# Antibody Fv variants against a DUF982 domain-containing protein

The target is a DUF982 domain-containing protein: MPNTAAKLEPVVSTLAFFPLASRRDMVRGAAVTLDRLQGNDATIYWRATCRQLGAELLDLGCPEDVMRGEIMNFQDAVQMELMWLHRNEEARG

Starting Fv, numbered sequentially along each chain: VH: QVQLVQSGAEVKKPGASVKVSCKASGYTFTNYWMHWVRQAPGQGLEWMGYIAPGSGNAKYNEKFRGKATMTSDTSASTAYMELSSLRSDDTAVYYCARALDFDMNFLYWGQGTTVTVSS VL: DIVMTQSPSTLSASVGDRVTITCKASQDISDFLAWYQQKPGKAPKLLISDATSLQSGVPSRFSGSGSGTEFTLTISSLQPDDFATYFCQQHSFLTATFGQGTKLEIK

Predicted complex (target, then binder):
Amino acid sequence: MPNTAAKLEPVVSTLAFFPLASRRDMVRGAAVTLDRLQGNDATIYWRATCRQLGAELLDLGCPEDVMRGEIMNFQDAVQMELMWLHRNEEARG
Amino acid sequence: QVQLVQSGAEVKKPGASVKVSCKASGYTFTNYWMHWVRQAPGQGLEWMGYIAPGSGNAKYNEKFRGKATMTSDTSASTAYMELSSLRSDDTAVYYCARALDFDMNFLYWGQGTTVTVSS
Amino acid sequence: DIVMTQSPSTLSASVGDRVTITCKASQDISDFLAWYQQKPGKAPKLLISDATSLQSGVPSRFSGSGSGTEFTLTISSLQPDDFATYFCQQHSFLTATFGQGTKLEIK
Repeated sequence: MPNTAAKLEPVVSTLAFFPLASRRDMVRGAAVTLDRLQGNDATIYWRATCRQLGAELLDLGCPEDVMRGEIMNFQDAVQMELMWLHRNEEARG
Repeated sequence: QVQLVQSGAEVKKPGASVKVSCKASGYTFTNYWMHWVRQAPGQGLEWMGYIAPGSGNAKYNEKFRGKATMTSDTSASTAYMELSSLRSDDTAVYYCARALDFDMNFLYWGQGTTVTVSS
Repeated sequence: DIVMTQSPSTLSASVGDRVTITCKASQDISDFLAWYQQKPGKAPKLLISDATSLQSGVPSRFSGSGSGTEFTLTISSLQPDDFATYFCQQHSFLTATFGQGTKLEIK
């Protein structure tokens, strides 16, 4: 949904901004990427992802404390999705 | 300013259970996971797992699955770890720890809770 | 599982000595390694993260080096406060694994 003004509209702002952990497209996208990467590459990707998301939230005006909470909850959601992907891979065999 | 204060030492008999608490202050409790690390007498450190207070999800080192249960009470800013079916080799100091950032770099530690299991 | 192996297990040294403690990982961990100091009856204290990044408030005589599978903690001029046990630890968002420790004793 494109923005129609210099400032975020309430609906777009709410949908684009929070909560990250409920964005299944983002959670699954990160989990699939982590699943394809292994070892150190996965950790590097994850650090970069968290830092980028954090910077984007701060740029949108999110307070630092709230931004950190969003990233930690997003990380938890991604870890849960990654566990489900590993279980499904075994079952998919 | 960040403080993690743990419950006091416990002496238990084999087969009993124990619940260790870790009260956090100086930061937003739900913004960080709480990790648990054990140290048997004269031994090294072992990561046991974490509780994510925001979601209530826990992840365990496989060695401690079924032995440890990690929970939290966000209204009290307190994390808990319960050990079940205690054995003498569960005798250790148990620490809660909070990471520096998104990796498991443990910057803040509780003072430790000694759990002694003896007949 | 990643195994972290420290050497030596025990090191005797005098105040003023330069000391070096080594940590080897069983597989490549890039620079995802931390060093901790622990004194008897106390919780571990984080000294270094990401192999080389000195934590705030840690004296500059402590330094870390290495990447991949081999890492080194160096104390350039040993002080009385430095006699303790030192642990290395691989860190990631997934797991944490500690070395068995190196006890640094006064000679």

All structures, and all verdicts on how a mutation affects binding, are computed rather than measured.

Round 1. VH N31->F + VH Y32->R replaces an asparagine that hydrogen-bonds to target D65 and a tyrosine that lies against target R68 and hydrogen-bonds to it. The pair underperforms in silico, so the starting Fv remains the template, the best design so far. VH F31 touches target D65, V66 and G69 without hydrogen bonding, while VH R32 brings a positive charge beside target R68. Lost bonds and repulsion may both contribute.

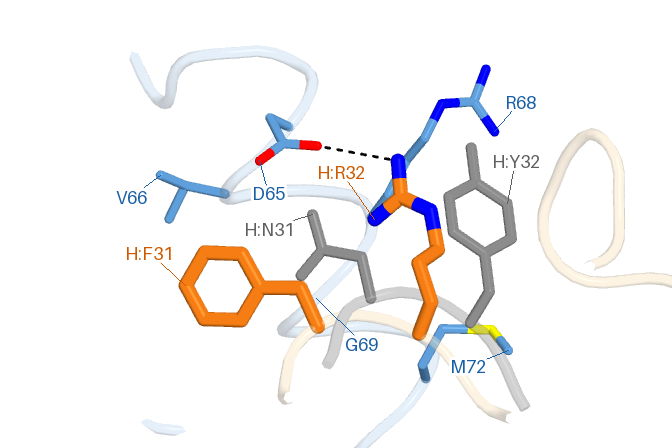
VH N31->F + VH Y32->R near target D65, R68 and G69, with old side chains gray, new ones orange and target residues blue. Here and below, any dashes link polar atoms that lie close in one sampled model; the text goes by what most predictions agree on, which may be fewer bonds.

Round 2. VH F102->L + VH D103->Y alters a CDR-H3 ring resting on target C50, I71 and M72 and an aspartate salt-bridged to target R47. The variant is expected to be a much weaker binder. It cannot be placed reliably on the target, so its contacts offer no explanation.

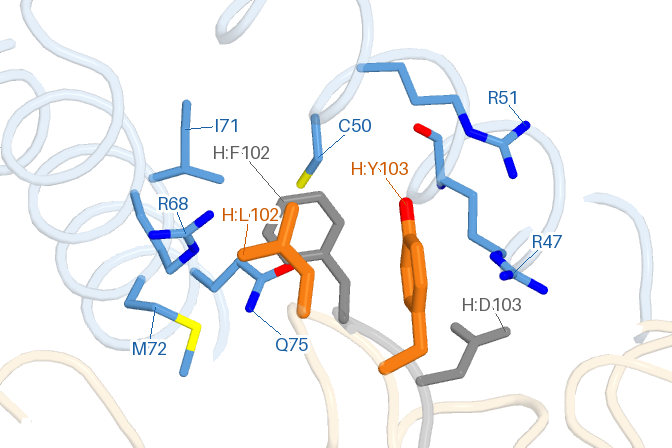
VH F102->L + VH D103->Y with target R47, C50, I71 and M72.

Round 3. VH N105->Y changes a CDR-H3 residue that only grazes target R47. The result is a better predicted binder and becomes the template. The tyrosine also just grazes that arginine, so its own contacts do not explain the gain. Elsewhere, the VL F93 backbone gains a hydrogen bond to target T43, which may reflect an indirect effect.

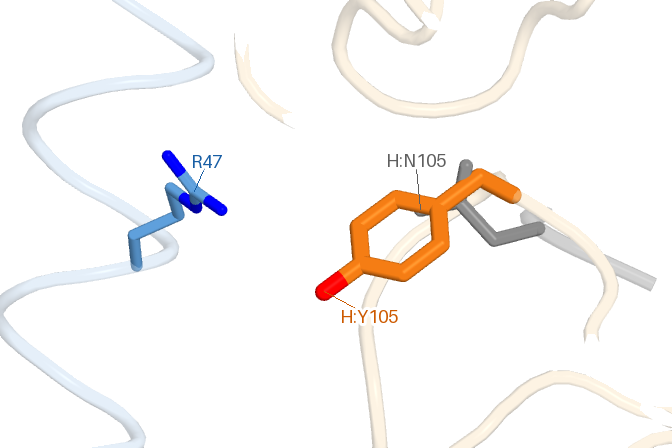
VH N105->Y beside target R47.

Round 4. VL F32->A removes a CDR-L1 ring that covers target N40, T43, I44 and R47. The mutation is predicted to weaken binding and is dropped. Alanine scarcely reaches target T43 and R47, and the VL D28 backbone loses its hydrogen bond to target N40. The likely cost is lost packing with too little to compensate.

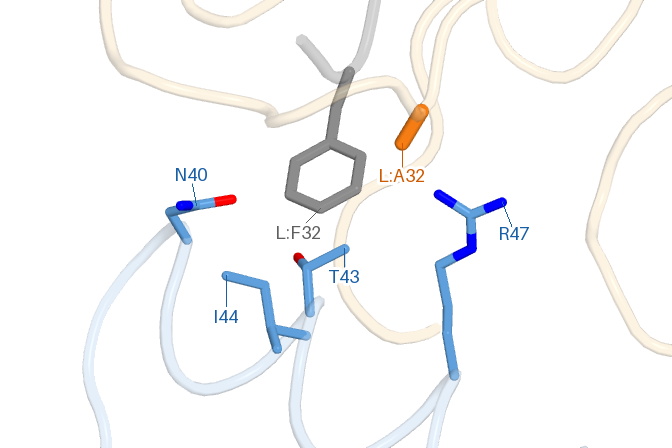
VL F32->A with target N40, T43, I44 and R47.

Round 5. VH P53->I + VH N57->K changes CDR-H2, where the proline brushes target M72 and the asparagine hydrogen-bonds to target D76 and touches target M80. This variant is a far poorer predicted binder, and the template stands. Neither new residue holds a steady contact. Although lysine could in principle pair with aspartate, it may be too long here; replacing proline could also reshape the loop.

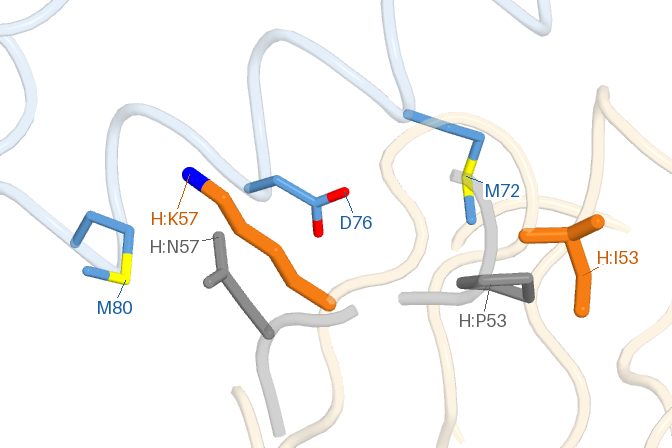
VH P53->I + VH N57->K with target M72, D76 and M80.

Round 6. VH D103->N + VH Y105->H replaces an aspartate now salt-bridged to target R47 and R51, and the tyrosine that grazes target R47. The pair is expected to hurt and is set aside. VH N103 keeps only a marginal contact with target R47, and VH H105 has no lasting contact. Losing the charge may matter, but so may losing the tyrosine from round 3.

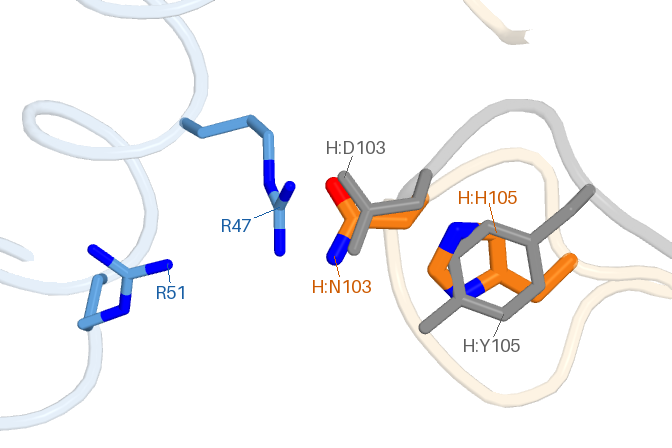
VH D103->N + VH Y105->H with target R47 and R51.

Round 7. VH Y32->E + VL F32->N exchanges two aromatics, the first bonded to target R68 and the second spread over target N40, T43, I44 and R47. The variant underperforms the template by a wide margin in silico. VH E32 forms a salt bridge with target R68, while VL N32 touches target T43 and hydrogen-bonds to target R47. These contacts apparently cannot offset reduced packing, the loss of VL D28's bonds to target N40, and the approach of positive VH R98 to target R68.

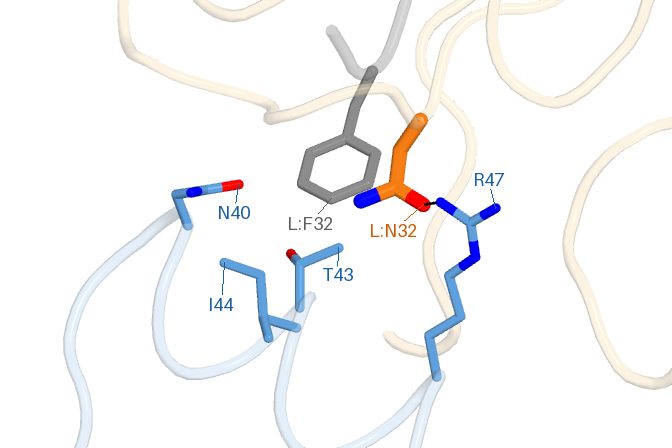
VL F32->N with target N40, T43, I44 and R47.

Round 8. VL F32->S, on its own, replaces the same ring over target N40, T43, I44 and R47. It is predicted to weaken binding greatly and is not kept. Serine hydrogen-bonds to target R47 but retains none of the packing, probably a poor trade. The contacts do not clearly show why it fares worse than alanine.

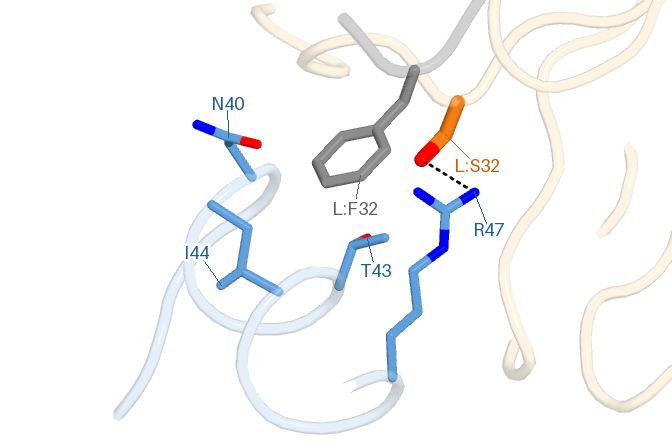
VL F32->S with target N40, T43, I44 and R47.

Round 9. VL I29->N changes a CDR-L1 residue in glancing contact with target N40. Predicted binding is about the same, and the template stays. The asparagine is just as peripheral, which probably explains the indifference.

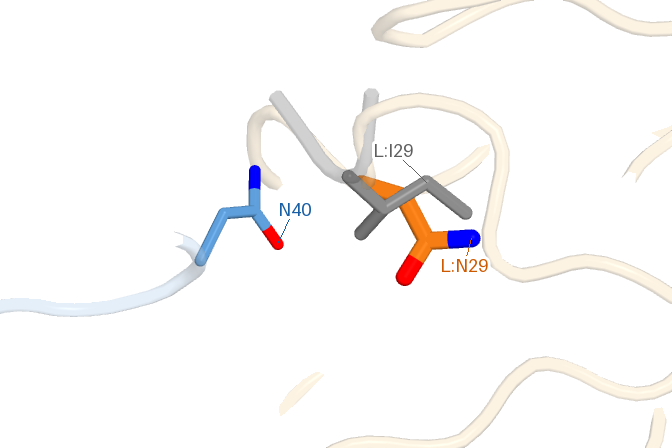
VL I29->N beside target N40.

Round 10. VH A99->G trims a CDR-H3 residue that has no consistent contact with the target. The variant performs on a par with the template in silico and is not adopted. Glycine makes no steady contact either, so the methyl group seems dispensable.

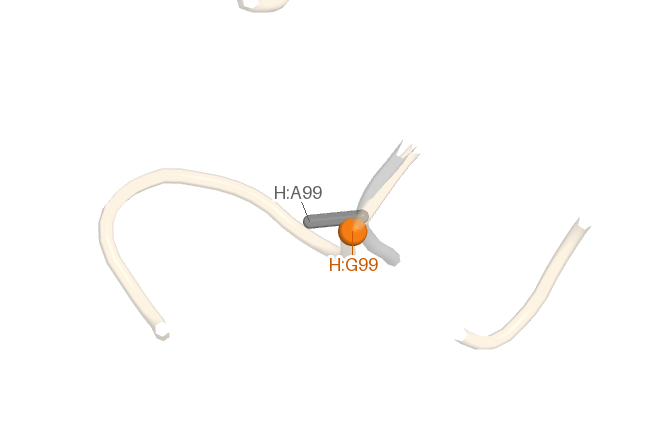
VH A99->G, with no target residue close enough to draw.

Round 11. VH F102->W + VH Y105->N enlarges the ring lying on target C50 and I71 and reverts the tyrosine near target R47. The result is expected to be a weaker binder and is dropped. VH W102 keeps both contacts and adds target R51 and M67, while VH N105 has no stable contact. Given round 3, the reversion could account for the decline, leaving tryptophan's own effect unresolved.

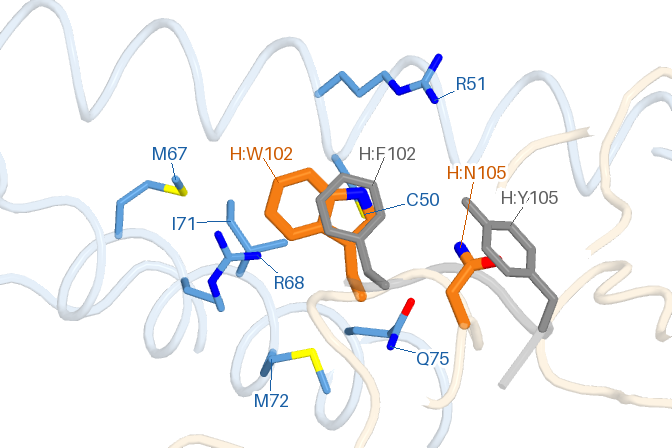
VH F102->W + VH Y105->N with target C50, R51, M67 and I71.

Round 12. VL F32->A + VL H91->P removes the ring covering target N40, T43, I44 and R47, along with a CDR-L3 histidine that skims target T43 and R47. The pair is expected to hurt severely, so the template holds. Both new residues make only faint contact, and VH D103 loses its salt bridge to target R47. Because the alanine alone costs less in round 4, proline probably adds harm, perhaps by distorting its loop.

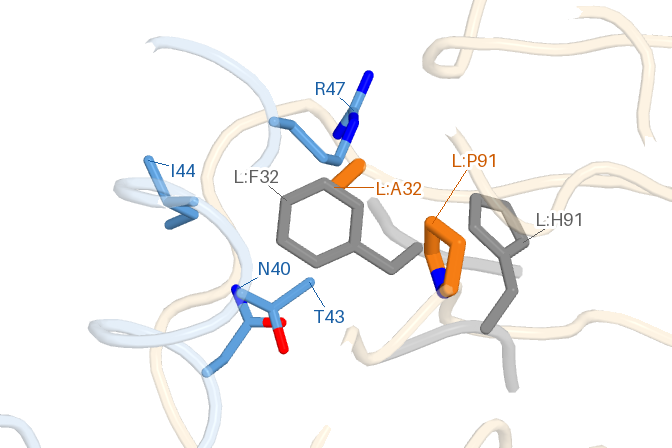
VL F32->A + VL H91->P with target N40, T43, I44 and R47.

Round 13. VH L100->Y replaces a CDR-H3 leucine that makes no sustained contact with the target. Binding is predicted to be essentially unchanged, and the template keeps leucine. Tyrosine finds no partner either, suggesting that this side chain lies outside the interface.

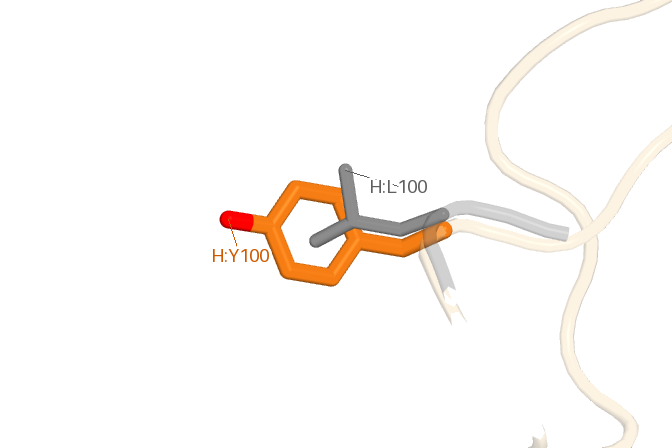
VH L100->Y, with no target residue near enough to show.

Round 14. VL F32->T + VL L94->N replaces the ring on target N40, T43, I44 and R47 and a CDR-L3 leucine resting against target Q79. The pair outperforms the template in silico and takes its place. VL T32 packs against target T43 and hydrogen-bonds to target N40, while VL N94 keeps the contact with target Q79 and adds a hydrogen bond to it. VH D103 loses its salt bridge to target R47, and VH N57 its hold on target D76. Threonine's branched side chain may preserve enough packing, or the new amide pairing may outweigh a loss there; neither mutation is tested alone.

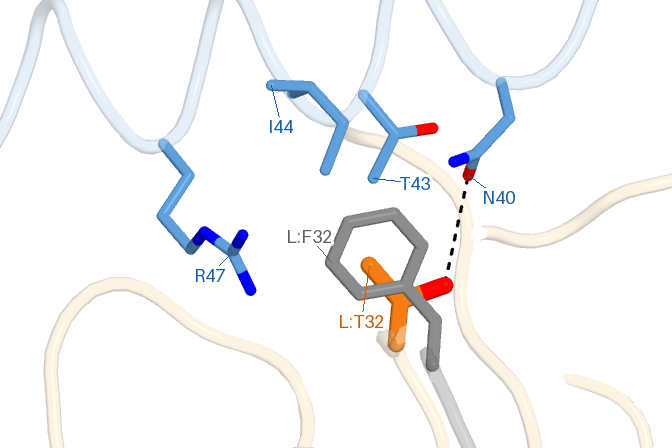
VL F32->T with target N40, T43, I44 and R47.

Round 15. VH W33->Y changes a CDR-H1 tryptophan that lies on target M72 and Q75 and hydrogen-bonds to target D76. The mutation is predicted to strengthen binding and is carried forward. Tyrosine keeps the packing but not the bond, and VH N57 regains its contact and hydrogen bond with target D76. The smaller ring may leave room for CDR-H2 to settle there. The gain comes even though VL T32 loses its bond to target N40.

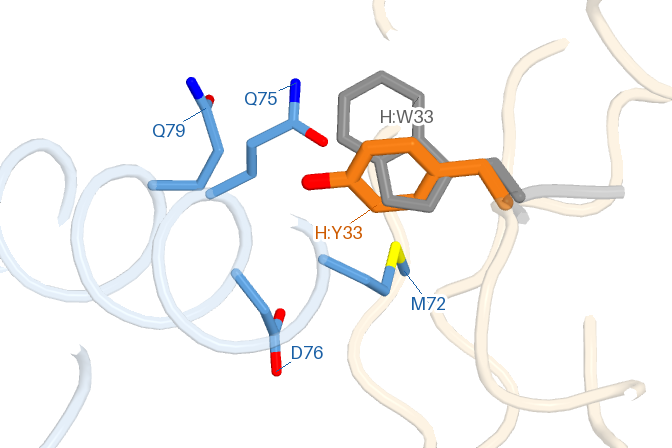
VH W33->Y with target M72, Q75, D76 and Q79.

Round 16. VH N31->V replaces an asparagine that hydrogen-bonds to both the side chain and backbone of target D65 and leans on target R68. The variant is a poorer predicted binder and is not retained. Valine sits against target R68 and G69, but its side chain cannot form hydrogen bonds. As with phenylalanine in round 1, nonpolar contact seems an inadequate substitute.

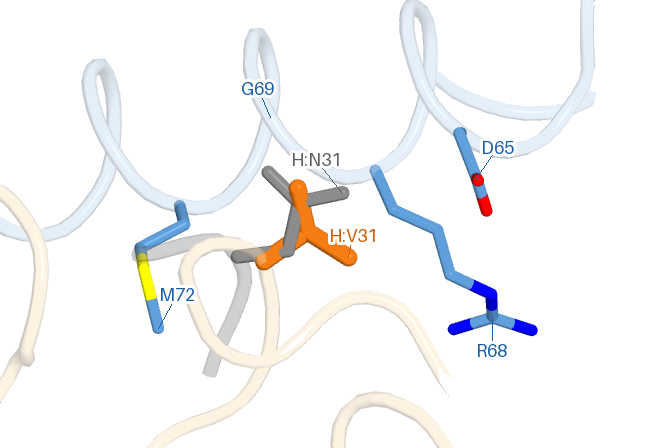
VH N31->V with target D65, R68 and G69.

Round 17. VH N31->G + VL S92->D removes the same amide bonded to target D65 and changes a CDR-L3 serine lightly touching target T43. The pair is expected to bind far more weakly, leaving the template unchanged. VH G31 only brushes target R68, G69 and M72, and VH T28 also loses its bond to target D65. VL D92 remains at the fringe of target T43. Releasing target D65 probably contributes, though a looser loop or an unpaired charge could too.

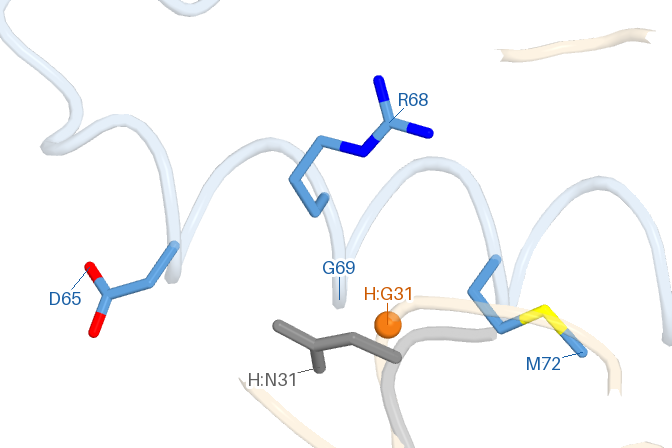
VH N31->G with target D65, R68, G69 and M72.

The best design overall is the template from round 15, carrying VH W33->Y + VH N105->Y + VL F32->T + VL L94->N. It is a far better predicted binder than the starting Fv, and its interface is modelled with confidence.

Its sequence is: VH: QVQLVQSGAEVKKPGASVKVSCKASGYTFTNYYMHWVRQAPGQGLEWMGYIAPGSGNAKYNEKFRGKATMTSDTSASTAYMELSSLRSDDTAVYYCARALDFDMYFLYWGQGTTVTVSS VL: DIVMTQSPSTLSASVGDRVTITCKASQDISDTLAWYQQKPGKAPKLLISDATSLQSGVPSRFSGSGSGTEFTLTISSLQPDDFATYFCQQHSFNTATFGQGTKLEIK

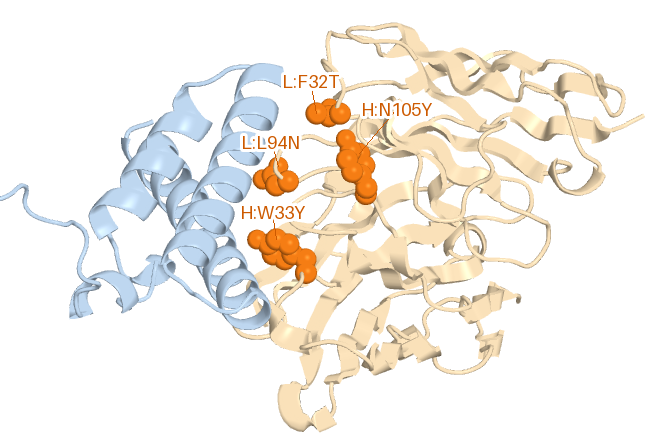
The final complex, with the target pale blue, the binder pale orange and side chains that differ from the start as orange spheres.

Against this target, the predictions favor aromatic packing bordered by short hydrogen-bonding side chains. The rings are VH Y32 on target R68, VH Y33 on target M72 and Q75, VH F102 on target C50, R51, M67 and I71, and VL F93 on target L34, A42, W46 and L82. Tyrosine is preferred to tryptophan at VH 33 and, for unclear reasons, to asparagine at VH 105.

The favored polar partners are VH T28 and VH N31 for target D65, VH S55 and VH N57 for target D76, and VL N94 for target Q79. VL N94 is best kept together with VL T32, which sits on target T43. Target R47 and R51 are met by acids, VL D31 and VL D50 in the final model, although neither position is varied here.

The predictions argue against a nonpolar residue at VH 31 and against alanine or serine at VL 32. Charged residues at VH 32, lysine at VH 57, proline at VL 91 and replacing VH F102 and VH D103 together also look unfavorable, with the caution that this evidence comes from paired mutations. The substitutions tried at VL 29, VH 99 and VH 100 make little predicted difference.